The starting design is a helical minibinder directed at a DUF1905 domain-containing protein from Clavibacter.

Target sequence: MDDDLPLDFTAPLEVWEARREFMTSVTVPVELGGMLQELGEAGRRGFGSVPVRVRVGLTTWRTSVFPKGDGTWMLPVKRAVRDAQALEVGGPVHVHLEPLG

Starting design: GSEKLVKELQKLFKEFMDAYEARDEKAQKKLFKQFKAVLKEYLEAEGKGEMAKRIEEVLKVVPGDAEQTMQYISIILRKELPGLHAKLVAAAQ

Co-folded model of the target and the binder:
Amino acid sequence: MDDDLPLDFTAPLEVWEARREFMTSVTVPVELGGMLQELGEAGRRGFGSVPVRVRVGLTTWRTSVFPKGDGTWMLPVKRAVRDAQALEVGGPVHVHLEPLG
Amino acid sequence: GSEKLVKELQKLFKEFMDAYEARDEKAQKKLFKQFKAVLKEYLEAEGKGEMAKRIEEVLKVVPGDAEQTMQYISIILRKELPGLHAKLVAAAQ
Repeated sequence: MDDDLPLDFTAPLEVWEARREFMTSVTVPVELGGMLQELGEAGRRGFGSVPVRVRVGLTTWRTSVFPKGDGTWMLPVKRAVRDAQALEVGGPVHVHLEPLG
Repeated sequence: GSEKLVKELQKLFKEFMDAYEARDEKAQKKLFKQFKAVLKEYLEAEGKGEMAKRIEEVLKVVPGDAEQTMQYISIILRKELPGLHAKLVAAAQ
């Protein structure tokens, strides 16, 4: 049905900074990590980060994913997206991820 | 030491977080630009000009997005300069 399954995943919304919920994120699972690792190595000057376009529900935005060191990656989810899609900490986030460049 | 610059970063980071909580987007935009400028000055004073350049490259992904800019900086500082990061977080309590 969806030909972009390797770029789709579901993960819980986490708080990275416990105070103020300024920084929330989802963890990109290891199954997508190999492609991200390859792209991050090619762009080494960005602290290993990979620019992405992200879709959650009806909201699309640009950000980067950052390596967590264990084969998984951190995808920041800004407040405007949390508000627009009524995301809750601990709740599932269904993500379509598209690396840029 | 660049203690004056660290104190300024702490002040700006706290003010940014207050503006964020208040959903004051105009203040957030002003404050992230000031924070970036002082951070660059601090890094250059500490002999870390290359890190400052690398940070600028990462921030190009989100030009003008105050929230994501400050988030990226926090992510990078937590890993690369954990002492400074801890001071910023503490000041923003």

Nothing here is measured experimentally: all structures and binding outcomes are computed.

The binder's first helix lies against target F22 and reaches target R20, R79, R82 and D83. Helix 3 gathers around target loop residue F47, and the following loop pairs binder D65 with target K78. Helix 4 crosses the target's strands, combining hydrogen bonds with nonpolar contacts to target W16, M23, F66 and M74. Each step mutates the incumbent, the best design so far.

## Step 1: M17->L and R54->K

For the M17->L and R54->K variant, predicted affinity improves, and both mutations are carried forward. In helix 1, leucine keeps methionine's contact with target F22 and adds packing and a backbone hydrogen bond with target R20, which also gains a salt bridge to binder E21. Position 54 touches target F47 with either side chain. The new contacts cluster around helix 1, but neither mutation is tested alone.

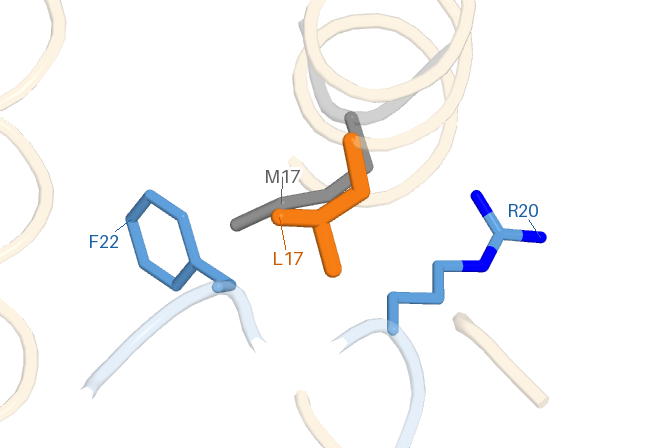
M17->L beside target R20 and F22, with the old side chain gray, the new one orange and target residues blue. Each close-up shows one of several predicted models, with close polar atoms joined by dashes; the text counts only contacts that most of the models share.

## Step 2: F16->L and R78->Q

Together, F16->L and R78->Q appear strongly detrimental to predicted binding. Position 16 in helix 1 loses its contact with target F22, while position 78 in helix 4 trades packing against target W16 for a hydrogen bond to target E17. Either lost aromatic contact could be responsible.

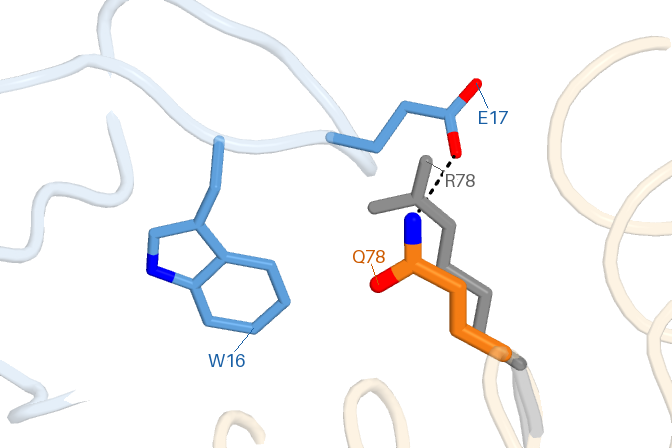
R78->Q with target W16 and E17.

## Step 3: E67->S

Relative to the incumbent, E67->S sharply reduces modelled binding. The helix 4 glutamate lies along target K78 and hydrogen-bonds to the backbone of target R79, whereas serine only grazes target F22. Serine probably lacks the reach and charge to engage this basic patch.

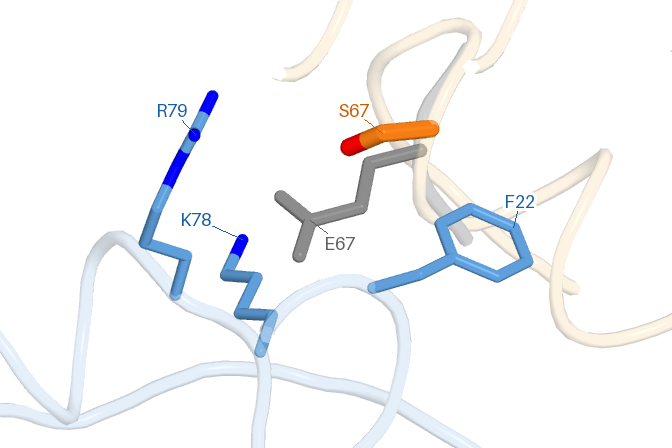
E67->S with target F22, K78 and R79.

## Step 4: Q68->M and S74->D

With Q68->M and S74->D in helix 4, computed affinity declines. Methionine rests against target P76 and K78 but cannot reproduce glutamine's hydrogen bonds to target T63 and the R62 backbone. Aspartate contacts target W16 in place of serine's hydrogen bond to target E17. Polar bonds disappear at both sites, so either may contribute.

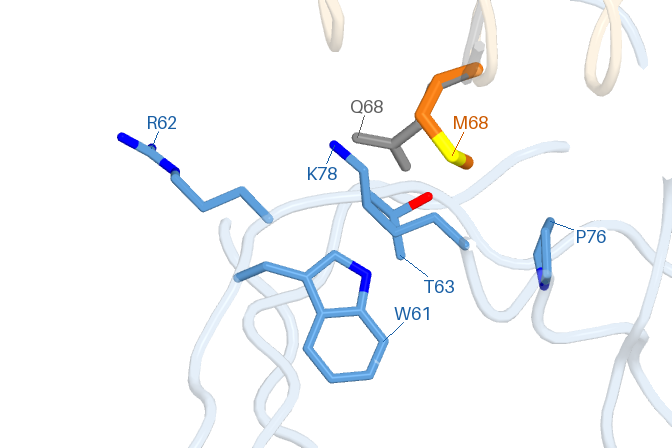
Q68->M with target R62, T63, P76 and K78.

## Step 5: Y20->E and Y72->V

The pair Y20->E and Y72->V is predicted to be highly detrimental to binding. In helix 1, glutamate forms a salt bridge with target R79 but gives up tyrosine's hydrogen bonds to target R79 and R82. In helix 4, valine still touches target F66 but no longer reaches target T63 or S64. The smaller side chains may cover too little surface, although their effects cannot be separated.

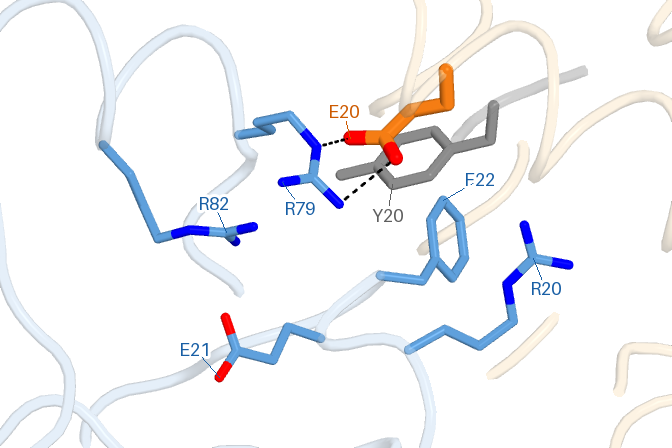
Y20->E with target F22, R79 and R82.

## Step 6: E80->Y

What E80->Y does to predicted binding is reduce it. Both side chains meet target F47 from helix 4, so the local contacts offer no explanation. Farther away, binder L17 and D18 shift from target R20 to R19.

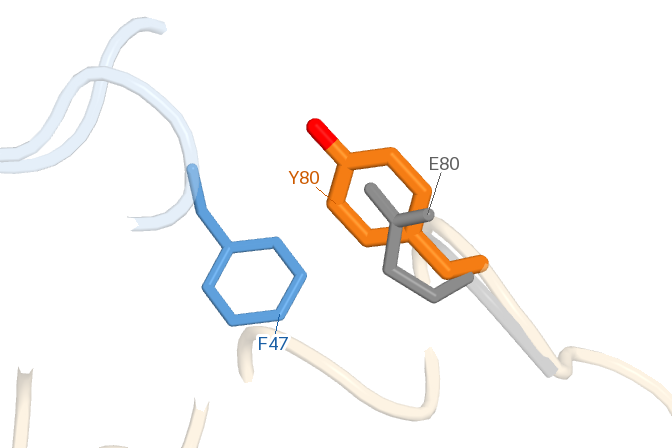
E80->Y with target F47.

## Step 7: R78->F

For the R78->F variant, modelled affinity falls steeply. Arginine lies against target W16, whereas phenylalanine sits against the acidic target E17 instead. Losing the tryptophan contact is a plausible cause, and an aromatic replacement evidently does not guarantee ring stacking.

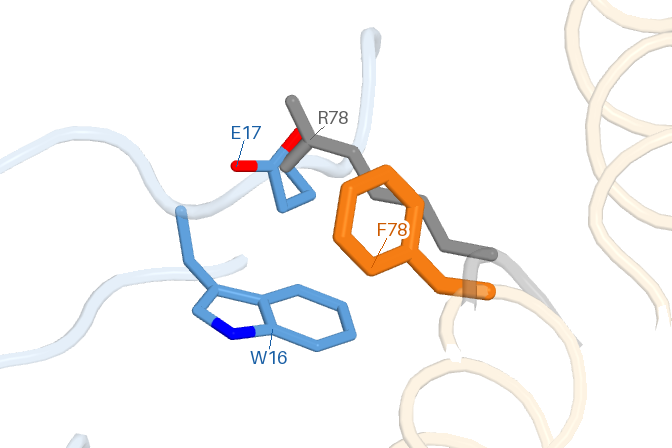
R78->F with target W16 and E17.

## Step 8: V62->T

V62->T appears detrimental to computed binding. This loop valine only brushes target R62 and T63, while threonine contacts target T63 and S64 and hydrogen-bonds to the latter. Losses elsewhere, including binder V61 against target P51, may outweigh the new bond.

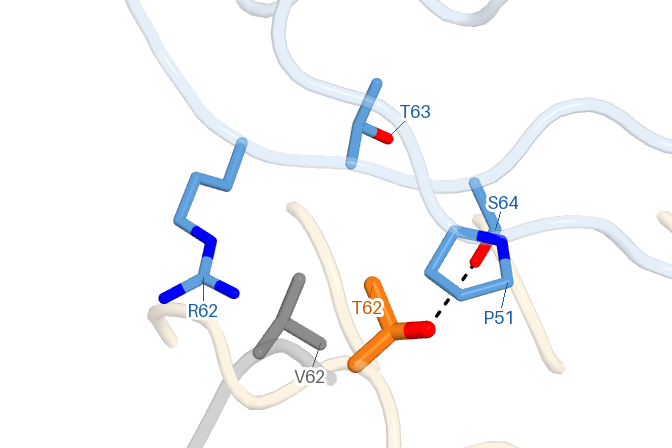
V62->T with target P51, R62, T63 and S64.

## Step 9: E21->L and I55->A

Compared with the incumbent, E21->L with I55->A greatly reduces expected binding. Leucine touches target R19 in place of glutamate's salt bridge to target R20, and binder L17 and D18 also leave that arginine. In helix 3, alanine still meets target F47 but offers less nonpolar surface than isoleucine. Either change could account for the drop.

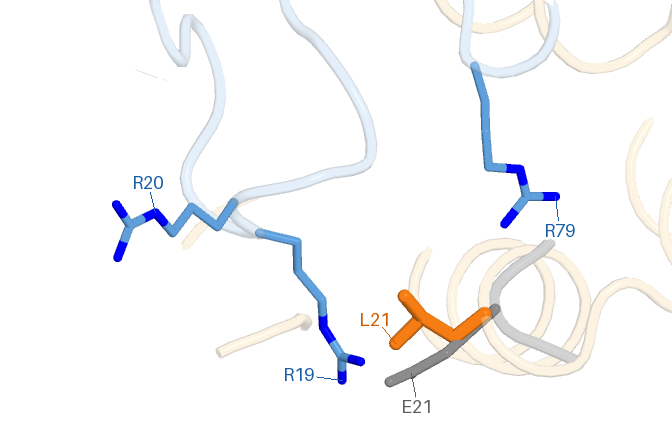
E21->L with target R19, R20 and R79.

## Step 10: Q71->L

For the Q71->L variant, predicted affinity declines sharply. Leucine preserves the helix 4 contacts with target F22 and M23 but cannot hydrogen-bond to the F22 backbone, and binder Q68 loses its bond to target T63. This suggests that the site needs a polar group despite its nonpolar neighbors.

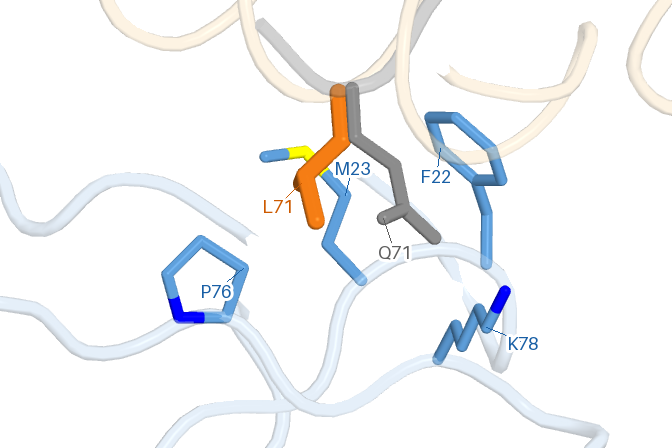
Q71->L with target F22, M23, P76 and K78.

## Step 11: Y72->F

Y72->F appears beneficial to modelled binding and joins the incumbent. Removing the hydroxyl eliminates hydrogen bonds to target T63 and S64, yet the ring sits against both residues and target F66. Those bonds may not have repaid the cost of stripping water from the hydroxyl. The backbone bond between binder L17 and target R20 also disappears, so it seems dispensable.

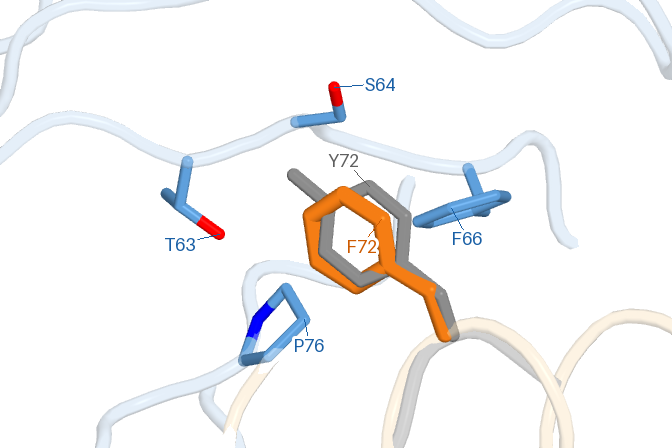
Y72->F with target T63, S64, F66 and P76.

## Step 12: D18->E

D18->E does essentially nothing to predicted binding, and the incumbent stands. The helix 1 aspartate forms a salt bridge with target R20, while glutamate finds no lasting partner. That bridge seems to add little, perhaps because binder E21 pairs with the same arginine.

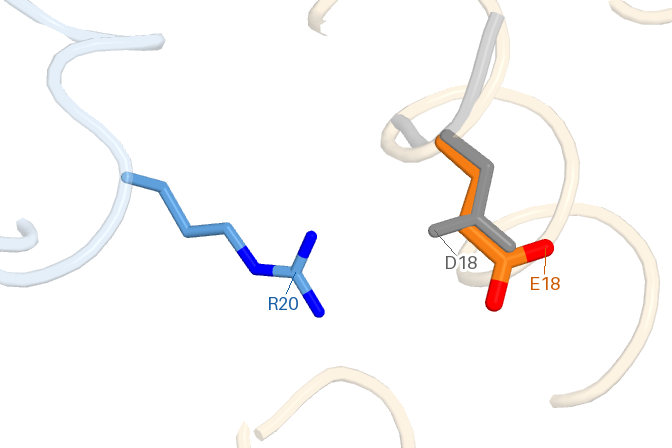
D18->E with target R20.

## Step 13: A92->M

For the A92->M variant, computed affinity holds steady, and alanine stays. In helix 5, a backbone hydrogen bond with target R20 gives way to packing against the same residue. The exchange may be even, or both contacts may be minor.

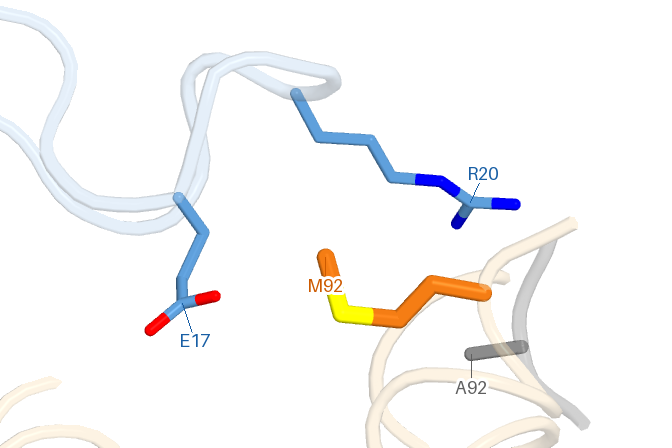
A92->M with target E17 and R20.

## Step 14: R78->V

R78->V appears inconsequential for predicted binding and is not retained. Like arginine, and unlike the earlier phenylalanine, valine contacts target W16. That contact seems to matter more than length or positive charge.

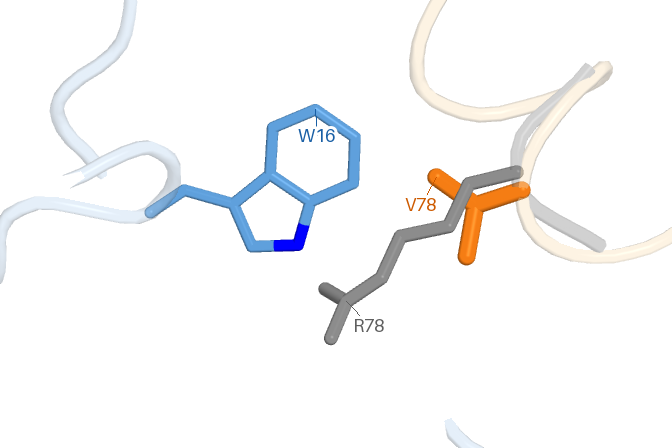
R78->V with target W16.

## Step 15: D65->I

Relative to the incumbent, D65->I reduces modelled binding. The loop aspartate forms a salt bridge with target K78, whereas isoleucine makes no persistent contact. Binder Q68 also loses its hydrogen bond to target T63, so the charge pair may help seat the start of helix 4.

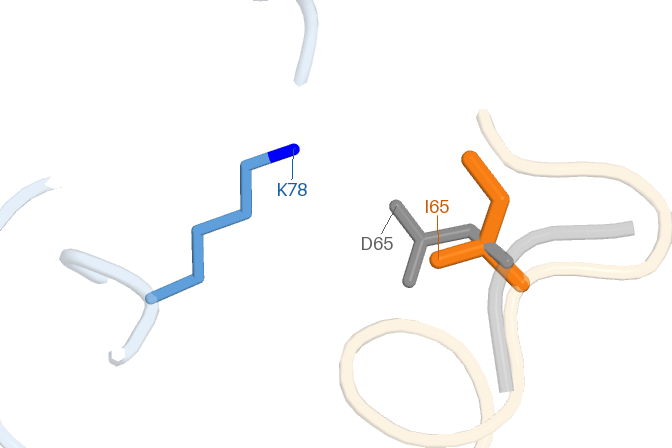
D65->I with target K78.

## Step 16: R78->E

For the R78->E variant, expected affinity holds steady, leaving the incumbent in place. Glutamate keeps the contact with target W16 and adds a hydrogen bond to it. It also brings a like charge near target E17, which loses its bond to binder H85. These effects may cancel, and tolerance of a reversed charge again points to the tryptophan contact.

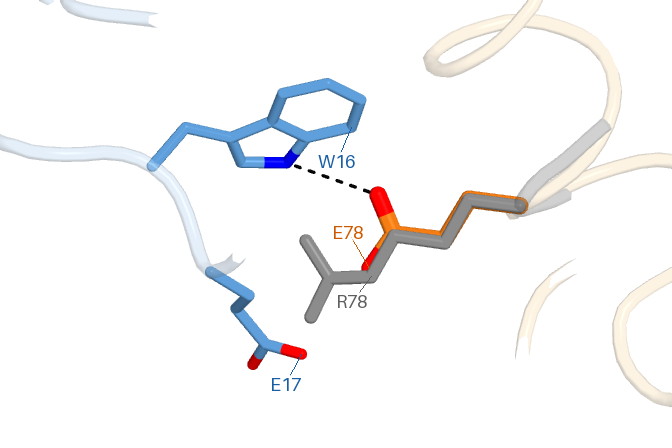
R78->E with target W16 and E17.

## The final design

The best design carries M17->L, R54->K and Y72->F. It is predicted to bind far better than the starting design, and its interface is modelled with confidence.

Final design: GSEKLVKELQKLFKEFLDAYEARDEKAQKKLFKQFKAVLKEYLEAEGKGEMAKKIEEVLKVVPGDAEQTMQFISIILRKELPGLHAKLVAAAQ

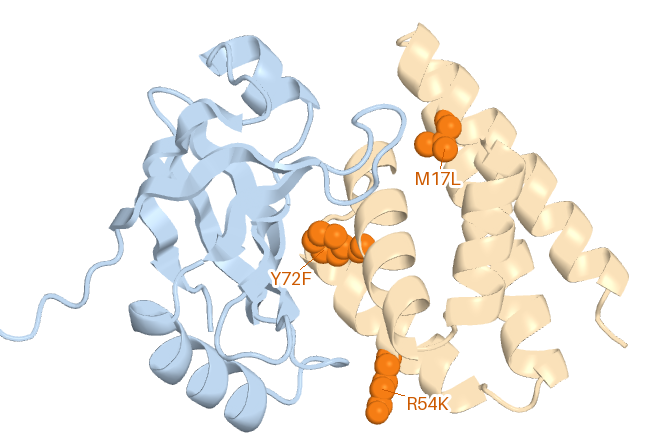
The final complex, with the target pale blue, the binder pale orange and side chains that differ from the start as orange spheres.

## What the target favors

The predictions favor a binder that covers the target's aromatic residues. Binder F16, L17 and Y20 meet target F22, while binder M51, K54, I55, V58 and I76 surround target F47, although none of these is tested alone. At binder position 72, phenylalanine is preferred to tyrosine against target T63, S64 and F66. Position 78 accepts arginine, valine or glutamate, all of which touch target W16.

They also favor specific polar anchors: acidic binder D65 and E67 beside target K78 and R79, and the amide of binder Q71 at the target F22 backbone. Binder Q68 and E21 may serve similar roles, on the weaker evidence of paired mutations. Changes to avoid are shortening these anchors or making them nonpolar, along with phenylalanine at binder position 78, tyrosine at 80 and threonine at 62.